# Design review: an antibody Fv against a STAS domain-containing protein

Target, a STAS domain-containing protein: MVQYLNQQLVVSGKIDFENAEQQYQAGLAIIKKQQSFPLVVDLTELEHGSTLALAVLVQWLRETPKNTGLHFKNVPEKMLKIIQACHLQDDLQMI

Starting Fv, numbered sequentially along each chain: VH: QVQLVQSGAEVKKPGASVKVSCKASGYTFTDYTMHWVRQAPGQGLEWMGWISAKSGNTNFAQIFQGRVTLTRDTSISTAYMDLNRLKSDDTAVYYCARIKYEESDEVDIIEAVWGAGTTVTVSS VL: DIQMTQSPSSLSASVGDRVTITCQASQDIVLVLNWYQQQPGKAPKLLIYDASSLQTGVPSRFSGSGSGTDFTFTISSLQPEDIGTYYCQQFFLTFTFGGGTKLEIK

Structure prediction before any mutation:
Amino acid sequence: MVQYLNQQLVVSGKIDFENAEQQYQAGLAIIKKQQSFPLVVDLTELEHGSTLALAVLVQWLRETPKNTGLHFKNVPEKMLKIIQACHLQDDLQMI
Amino acid sequence: QVQLVQSGAEVKKPGASVKVSCKASGYTFTDYTMHWVRQAPGQGLEWMGWISAKSGNTNFAQIFQGRVTLTRDTSISTAYMDLNRLKSDDTAVYYCARIKYEESDEVDIIEAVWGAGTTVTVSS
Amino acid sequence: DIQMTQSPSSLSASVGDRVTITCQASQDIVLVLNWYQQQPGKAPKLLIYDASSLQTGVPSRFSGSGSGTDFTFTISSLQPEDIGTYYCQQFFLTFTFGGGTKLEIK
Repeated sequence: MVQYLNQQLVVSGKIDFENAEQQYQAGLAIIKKQQSFPLVVDLTELEHGSTLALAVLVQWLRETPKNTGLHFKNVPEKMLKIIQACHLQDDLQMI
Repeated sequence: QVQLVQSGAEVKKPGASVKVSCKASGYTFTDYTMHWVRQAPGQGLEWMGWISAKSGNTNFAQIFQGRVTLTRDTSISTAYMDLNRLKSDDTAVYYCARIKYEESDEVDIIEAVWGAGTTVTVSS
Repeated sequence: DIQMTQSPSSLSASVGDRVTITCQASQDIVLVLNWYQQQPGKAPKLLIYDASSLQTGVPSRFSGSGSGTDFTFTISSLQPEDIGTYYCQQFFLTFTFGGGTKLEIK
């Protein structure tokens, strides 16, 4: 589930084949309403930090100014490994 | 052992419709999506859509919107693909495939099991 | 939908050769890409998922690499049973196959 809470984009649950497009569009709508960046993306409640979930995060990032408008909080350990394997550690601002 | 058994070959005329069945066994049918992929003679694979066996929710490739209907009957673990307004270029082998996407805190696992295919021939 | 451009469309190689097939996605798909093998008259078989992970029971001569938009599939030493058509397939949001690479043994 993707929500705007406490001025942050909050991601919870898992992202799978069935829900990925809906979750992507929900987050995109939140991003398009932002008046300023960066927007914090809170991943604390994201289950299983999958490759599919990472792809959604990357596509959101690309919709922000200069592809740098998102800061990612509490990135799951599995997703950190995928980020390193893809050489995305310099592209994704993790806090 | 996971198995997907598809209905037999079909010969249809242009303008007709076809319904292909895919009976699943060896797993909990409602846990996964069922995908439909076709392949015209001498051509590549073309994804048509998926259906959630649990919810009945669907997603389709853009070119099939409005012509394809995906359904399932959970009581007999069977998925169905209906394609209407058939044209000669709909002649193809139609596959069902169960794609399993299992996530954990350490790894993702994707497994695919395919049916043997159903030949649909559309000719006047 | 995301377009997948696969190269080459066909190739012929000898047993023992190293074979390389490429796919390019129309947008960044990170690692959300599979490789399938389809032998003549048979249904496709998943070989590699998430760009580089080998499916259970797939020989280690098969490998995949790449991320973002550019992906590579390699057979390190071609065997006679490797004849068939190979497809990349993205699975971000929707599903799209590459056009396929027909591999023949000469």

Every structure and outcome here is a computed prediction, not a laboratory measurement.

## 1. Heavy-chain 104 and light-chain 50, 91 and 93

Isoleucine replaces heavy-chain Ser104, which makes a backbone hydrogen bond with target Lys78. The light chain takes glutamate in place of Asp50, arginine in place of Phe91 and isoleucine in place of Leu93. These originally touch target Thr51, Phe17 and the Ala20/Glu21/Tyr24 patch, respectively.

The variant underperforms the starting design in silico. Glu50 keeps its contacts, but Ile104 disengages, Arg91 leaves target Phe17 and Ile93 loses target Ala20. Trading aromatic packing for a charge may contribute.

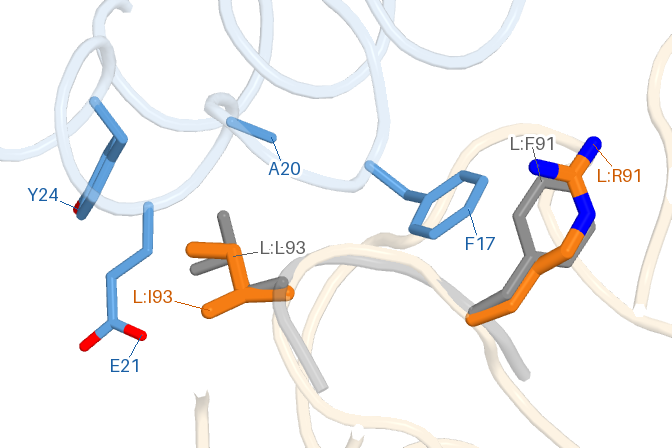
Light-chain Leu93 to isoleucine and Phe91 to arginine near target Phe17, Ala20, Glu21 and Tyr24, with old side chains gray, new ones orange and target residues blue. Here and below, any dashes link polar atoms that lie close in one sampled model; a bond that most other predictions lack is treated as absent in the text.

## 2. Heavy-chain 103

This variant has proline in place of heavy-chain Glu103, a CDR-H3 residue lying against target His48 and Ser50.

The substitution is predicted to strengthen binding, and the variant becomes the current lead. Proline keeps both contacts, while heavy-chain Tyr101 and Asp108 gain hydrogen bonds to target Ser50 and Thr51. Its ring restricts the backbone and probably steadies the loop.

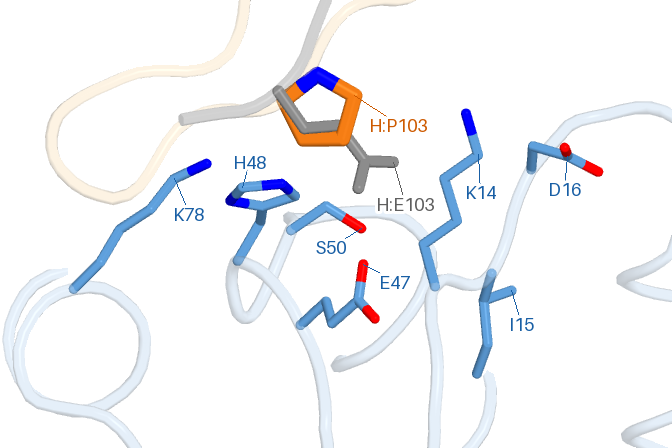
Heavy-chain Glu103 to proline near target His48 and Ser50.

## 3. Heavy-chain 99 and light-chain 93

Phenylalanine replaces both heavy-chain Ile99, which touches target Phe17, and light-chain Leu93, which rests on target Ala20, Glu21 and Tyr24.

Predicted affinity is higher, and both substitutions enter the current lead. The rings keep those partners, and heavy-chain Thr33 and His35 now also meet target Phe17. Larger aromatic side chains plausibly fit these surfaces more closely, though their contributions cannot be separated.

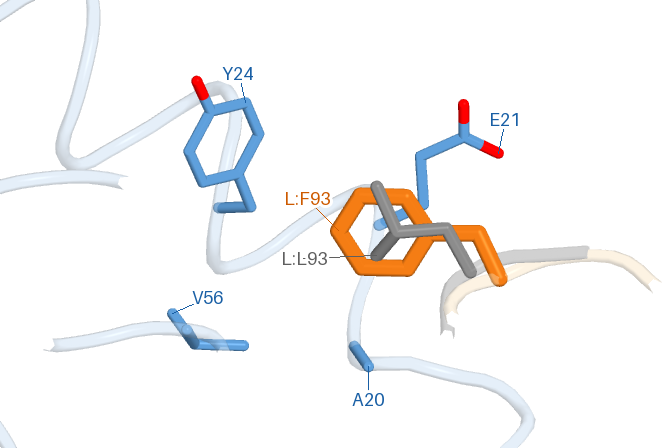
Light-chain Leu93 to phenylalanine near target Ala20, Glu21, Tyr24 and Val56.

## 4. Heavy-chain 101 and 107

The heavy chain takes histidine in place of Tyr101 and aspartate in place of Val107, which grazes target Lys78. Tyr101 lies against target Phe17, Ser50 and Leu52, hydrogen-bonding to Ser50 and the Leu52 backbone.

The pair is predicted to be deleterious. His101 retains only its packing against target Leu52, and Asp107 forms no salt bridge. Histidine is probably too short to reproduce tyrosine's hydrogen bonds.

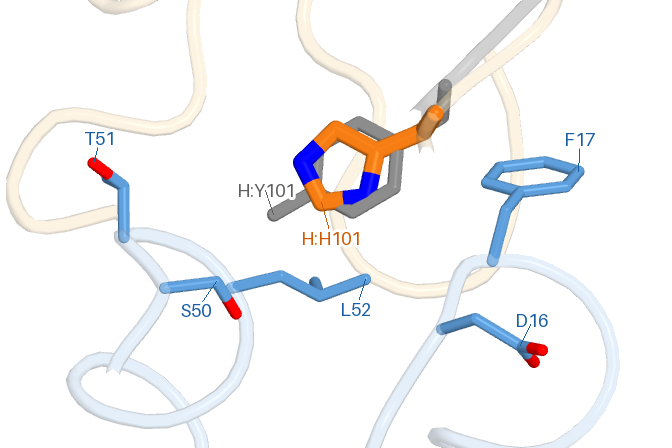
Heavy-chain Tyr101 to histidine near target Phe17, Ser50 and Leu52.

## 5. Heavy-chain 101 and 103

Glutamate replaces both heavy-chain Tyr101, with its hydrogen bonds to target Ser50 and Leu52, and heavy-chain Pro103, which sits against target His48 and Ser50.

Predicted affinity falls far below the current lead's. Glu101 touches only target Phe17, and Glu103 just brushes target His48. Two flexible, charged residues likely cost the loop both its fit and its rigidity.

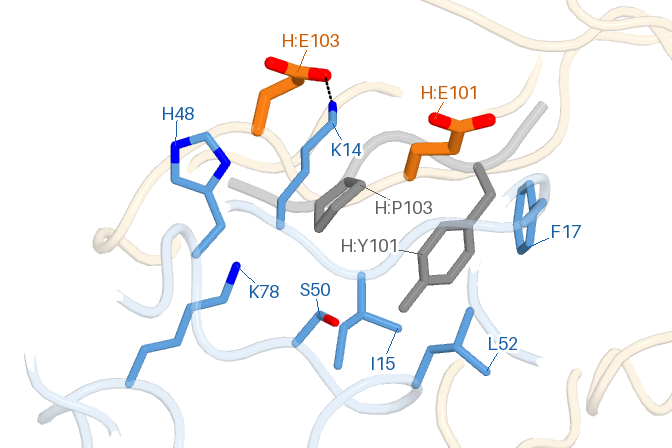
Heavy-chain Tyr101 and Pro103 to glutamate near target Phe17, His48, Ser50 and Leu52.

## 6. Heavy-chain 57

Here glutamine stands in place of heavy-chain Asn57, a CDR-H2 residue with no stable target contact.

The substitution is predicted to be neutral and is not kept. The longer amide only skims target Glu18, apparently too lightly to matter.

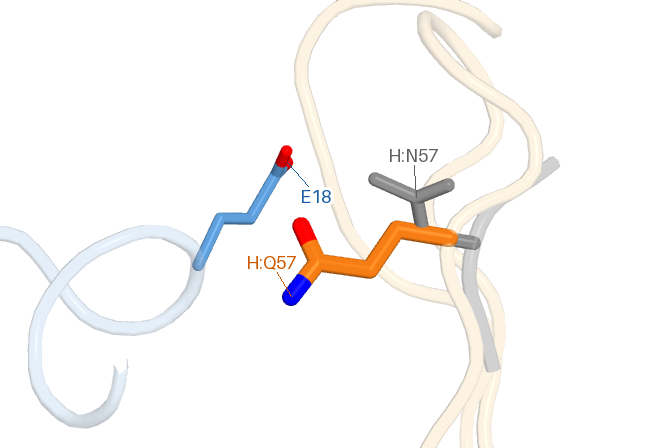
Heavy-chain Asn57 to glutamine near target Glu18.

## 7. Heavy-chain 52 and 99 and light-chain 32 and 93

Threonine replaces heavy-chain Ser52, hydrogen-bonded to target Glu18, and valine replaces heavy-chain Phe99, beside target Phe17. Isoleucine replaces both light-chain Val32, on target Thr51 and Leu52, and light-chain Phe93, on the target's Tyr24 patch.

The variant underperforms by a wide margin in silico. Ile32 adds target Ala55, but Thr52 loses the hydrogen bond and Ile93 loses target Ala20. Heavy-chain Thr33 and His35 also leave target Phe17, suggesting that smaller side chains loosen the packing there.

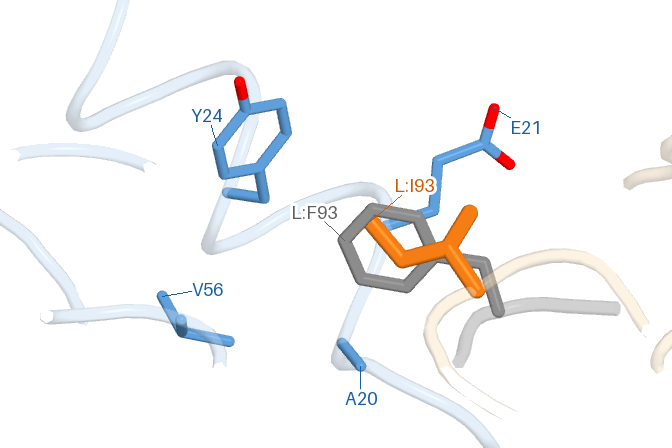
Light-chain Phe93 to isoleucine near target Ala20, Glu21 and Tyr24.

## 8. Heavy-chain 31, 101 and 107 and light-chain 31

The heavy chain takes glycine in place of Asp31 and asparagine in place of Val107, residues that brush target Glu18 and Lys78. Phenylalanine replaces both the hydrogen-bonding heavy-chain Tyr101 and light-chain Leu31, which touches target Thr51 and Cys86.

This set is predicted to weaken binding greatly. Light-chain Phe31 additionally reaches target Leu54 and Leu88, but Gly31 and Asn107 touch nothing steadily, and Phe101 keeps only target Phe17. The missing tyrosine hydroxyl is a likely cause.

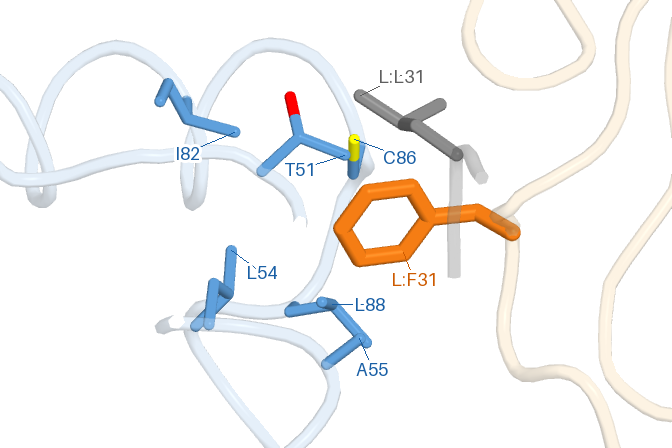
Light-chain Leu31 to phenylalanine near target Thr51, Leu54, Cys86 and Leu88.

## 9. Heavy-chain 101 and 104 and light-chain 92 and 93

Alanine replaces heavy-chain Tyr101 and proline replaces heavy-chain Ser104, partners of target Ser50 and Lys78, respectively. Leucine replaces light-chain Phe92, which covers target Leu52, Ala55, Val56 and Gln59, and light-chain Phe93, on the target's Tyr24 patch.

Predicted affinity is much lower. The hydrogen bonds at 101 and 104 vanish, Leu92 keeps target Ala55 and Gln59, and Leu93 keeps only target Ala20. The losses are too widespread to blame on one substitution.

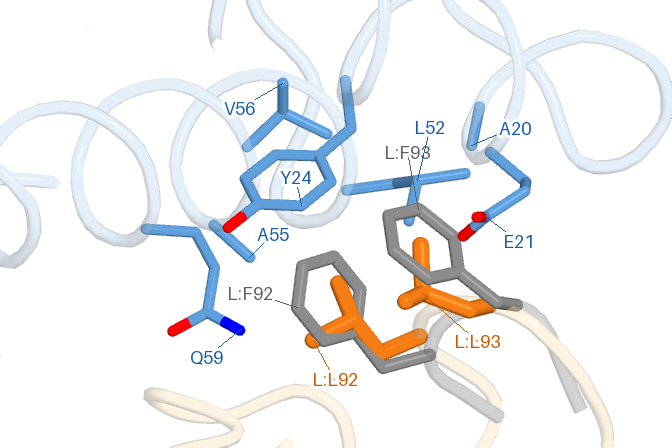
Light-chain Phe92 and Phe93 to leucine near target Ala20, Tyr24, Ala55 and Gln59.

## 10. Heavy-chain 101 and 103 and light-chain 30 and 53

The heavy chain has phenylalanine in place of Tyr101 and glutamate in place of Pro103, both neighbors of target Ser50. Isoleucine replaces light-chain Val30, which touches target Leu54, Ala55 and Val58, and asparagine replaces the noncontacting light-chain Ser53.

The combination is predicted to be strongly deleterious. Glu103 hydrogen-bonds to target Ser50, but Phe101 loses its hydrogen bonds and target Leu52, while Ile30 loses target Leu54. Again, the ring alone seems a poor stand-in for tyrosine.

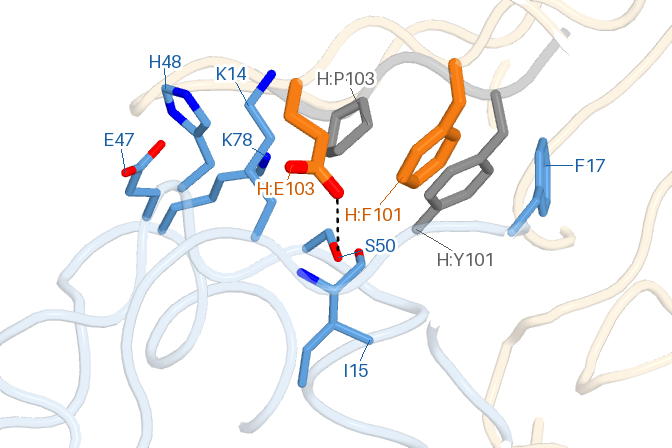
Heavy-chain Tyr101 to phenylalanine and Pro103 to glutamate near target Phe17, His48 and Ser50.

## 11. Heavy-chain 106

Aspartate goes in place of heavy-chain Glu106, which has only marginal contact with target Lys78.

Predicted affinity is essentially unchanged, so the current lead stands. Aspartate keeps the charge and the glancing contact, suggesting that the acid's length matters little here.

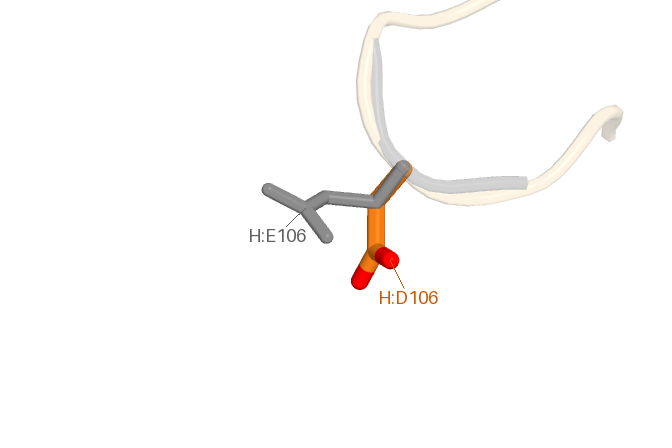
Heavy-chain Glu106 to aspartate, with no target residue close enough to be drawn.

## 12. Heavy-chain 102 and 112 and light-chain 92 and 94

Aspartate replaces heavy-chain Glu102, methionine replaces heavy-chain Ala112 and lysine replaces light-chain Thr94, none of which steadily touches the target. Leucine replaces light-chain Phe92, which spans target Leu52, Ala55, Val56 and Gln59.

The variant outperforms in silico and becomes the current lead with all four substitutions. Leu92 touches only target Gln59, and the other three still make no stable contact. Hydrogen bonds appear from the heavy-chain Val107 backbone to target Lys78, and from light-chain Gln27 and the Asp28 backbone to target Gln59. The loops may settle better, but the substituted residues' own contacts do not explain the gain.

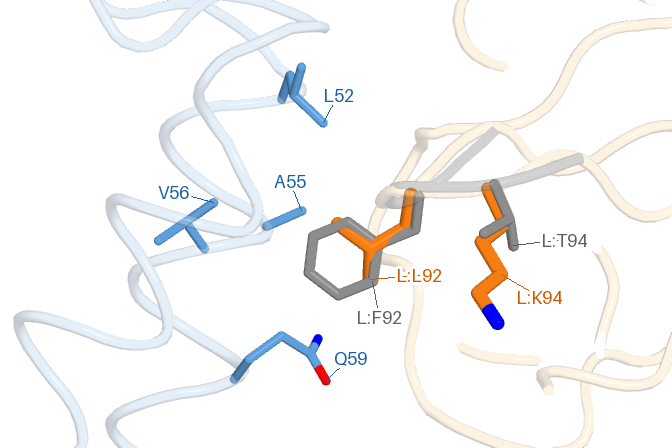
Light-chain Phe92 to leucine and Thr94 to lysine, with target Leu52, Ala55, Val56 and Gln59.

## 13. Heavy-chain 101 and light-chain 93

Serine replaces heavy-chain Tyr101, hydrogen-bonded to target Ser50 and Leu52. Asparagine replaces light-chain Phe93, which now covers target Ala20, Glu21, Tyr24 and Val56.

The pair is predicted to weaken binding sharply. In a shifted pose, Ser101 meets target Phe17 and Glu18 without its former hydrogen bonds, and Asn93 only grazes target Glu21. Small polar residues apparently cannot fill either site.

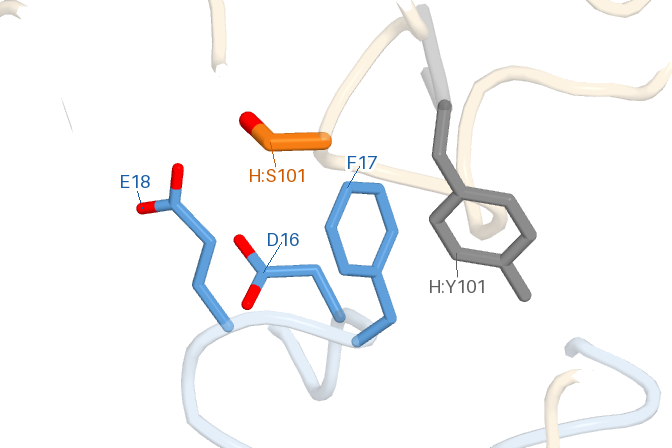
Heavy-chain Tyr101 to serine near target Asp16, Phe17 and Glu18, with the old binder laid onto the new pose.

## 14. Heavy-chain 33 and 106 and light-chain 32 and 55

Serine replaces heavy-chain Thr33, which touches target Phe17 and Glu18, and aspartate replaces heavy-chain Glu106, near target Lys78. Glycine replaces light-chain Val32, on target Thr51 and Leu52, and glutamate replaces the noncontacting light-chain Gln55.

Predicted affinity is lower. Ser33 gains a backbone hydrogen bond with target Glu18 but loses Phe17, and Gly32 gives up nearly all contact. Since Asp106 alone is predicted to be neutral, lost nonpolar packing is the likelier cause.

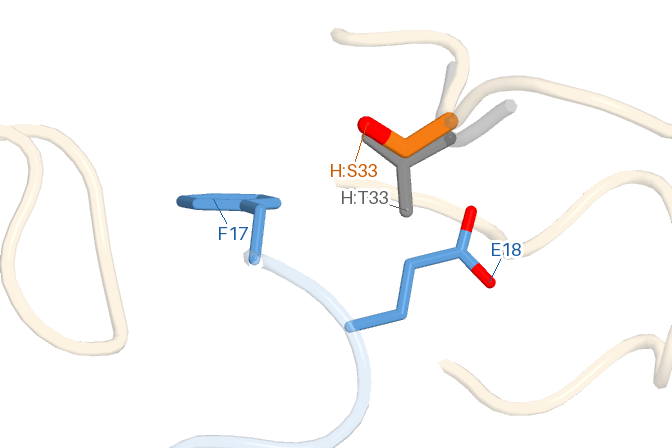
Heavy-chain Thr33 to serine near target Phe17 and Glu18.

## 15. Heavy-chain 31, 104 and 106 and light-chain 95

The heavy chain takes asparagine in place of Asp31, which skims target Glu18, glutamate in place of Ser104 and proline in place of Glu106, the last two beside target Lys78. Isoleucine replaces light-chain Phe95, which touches target Phe17.

The variant underperforms in silico. Ile95 still meets target Phe17, but heavy-chain Thr33 and Tyr101 no longer do, and position 104 loses its hydrogen bond to target Lys78. CDR-H3 seems displaced, with Glu104 and Pro106 brushing target Lys14 and His48.

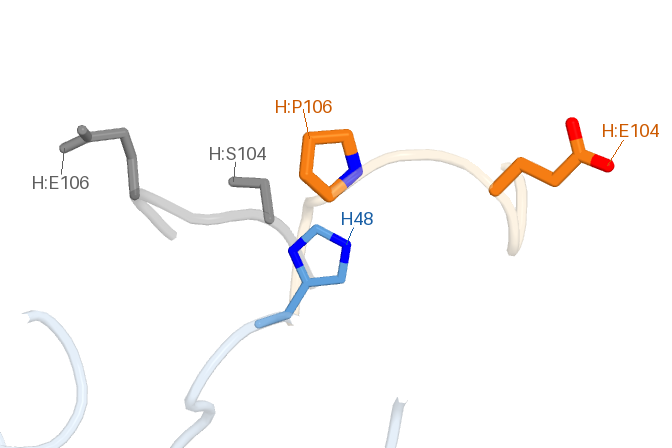
Heavy-chain Ser104 to glutamate and Glu106 to proline near target His48, with the old binder laid onto the new pose.

## 16. Light-chain 29 and 93

The light chain has valine in place of Ile29, which grazes target Ala55, and histidine in place of Phe93, on the target's Tyr24 patch.

These substitutions are predicted to be deleterious. Val29 has no stable contact, and His93 trades its packing for a hydrogen bond to target Glu21. That bond probably does not repay the lost hydrophobic contact.

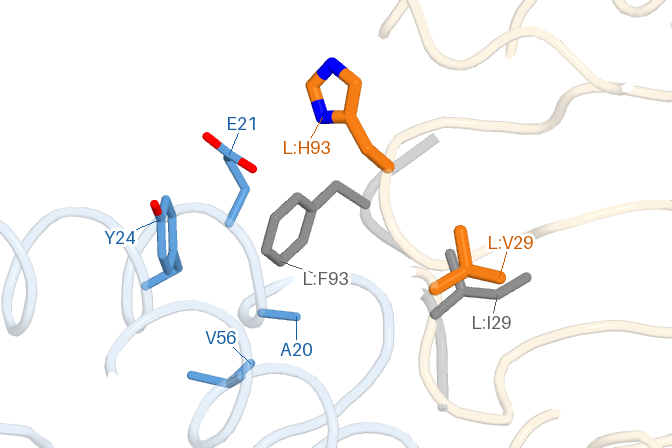
Light-chain Phe93 to histidine and Ile29 to valine, with target Ala20, Glu21, Tyr24 and Val56.

## 17. Heavy-chain 101

Glutamine stands in place of heavy-chain Tyr101, which bridges target Phe17, Ser50 and Leu52.

Predicted affinity drops steeply. Gln101 finds no stable partner, heavy-chain His35 and Trp50 lose target Phe17, and heavy-chain Pro103 loses target Ser50. This lone substitution suggests that the tyrosine also holds the surrounding interface together.

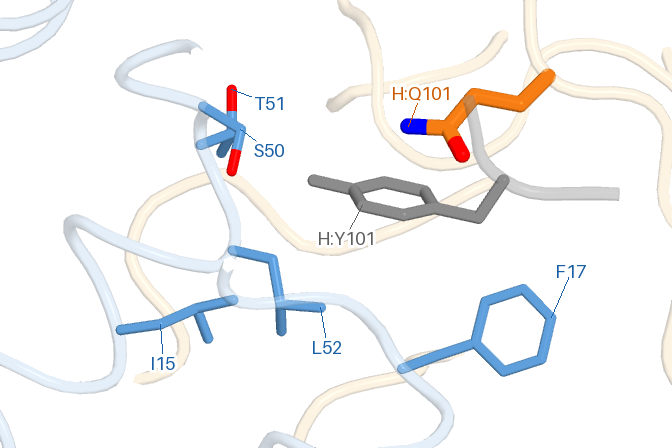
Heavy-chain Tyr101 to glutamine near target Phe17, Ser50 and Leu52.

## 18. Heavy-chain 50 and 99 and light-chain 91 and 93

Isoleucine replaces heavy-chain Trp50 and light-chain Phe91, and glycine replaces heavy-chain Phe99, all neighbors of target Phe17. Valine replaces light-chain Phe93, on the target's Tyr24 patch.

The variant is predicted to weaken binding severely. No reliable pose emerges, so its contacts cannot be read. Removing so many rings plausibly dismantles the pocket around target Phe17.

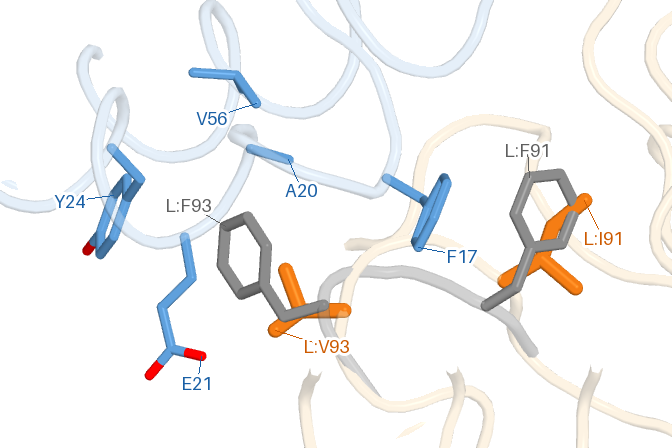
Light-chain Phe93 to valine and Phe91 to isoleucine, with target Phe17, Ala20, Glu21 and Tyr24.

## What the predictions favor

Variant 12 is the best design, with a confidently modelled interface and much higher predicted affinity than the start. It carries heavy-chain Phe99, Asp102, Pro103 and Met112, and light-chain Leu92, Phe93 and Lys94.

Final sequence: VH: QVQLVQSGAEVKKPGASVKVSCKASGYTFTDYTMHWVRQAPGQGLEWMGWISAKSGNTNFAQIFQGRVTLTRDTSISTAYMDLNRLKSDDTAVYYCARFKYDPSDEVDIIEMVWGAGTTVTVSS VL: DIQMTQSPSSLSASVGDRVTITCQASQDIVLVLNWYQQQPGKAPKLLIYDASSLQTGVPSRFSGSGSGTDFTFTISSLQPEDIGTYYCQQFLFKFTFGGGTKLEIK

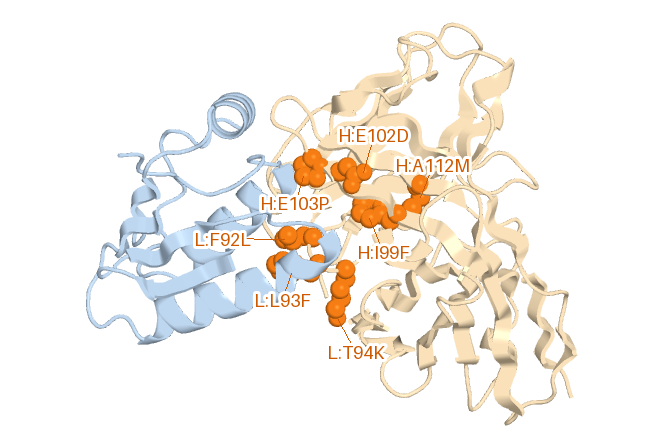
The whole final complex, with the target pale blue, the binder pale orange and side chains that differ from the start as orange spheres.

The predictions favor an aromatic pocket for target Phe17, built from heavy-chain His35, Trp50 and Phe99 and light-chain Phe91 and Phe95, with heavy-chain Thr33 alongside. The best-supported single residues are heavy-chain Tyr101, offering a ring to target Phe17 and Leu52 and hydrogen bonds to Ser50 and the Leu52 backbone, and heavy-chain Pro103, against target His48 and Ser50.

Phenylalanine at light-chain 93 appears to suit target Ala20, Glu21, Tyr24 and Val56, although that position is never changed alone. Light-chain valines at 30 and 32 cover the target helix from Thr51 to Val58, while light-chain 92 tolerates leucine. The model also retains salt bridges from heavy-chain Asp108 to target Lys78 and from light-chain Asp28 to target Arg62, neither tested directly.

The predictions argue against replacing heavy-chain Tyr101, shrinking the side chains around target Phe17, putting smaller or polar residues at light-chain 93, or disturbing heavy-chain Ser104's backbone bond to target Lys78. All but the first of these cautions rest on combined substitutions.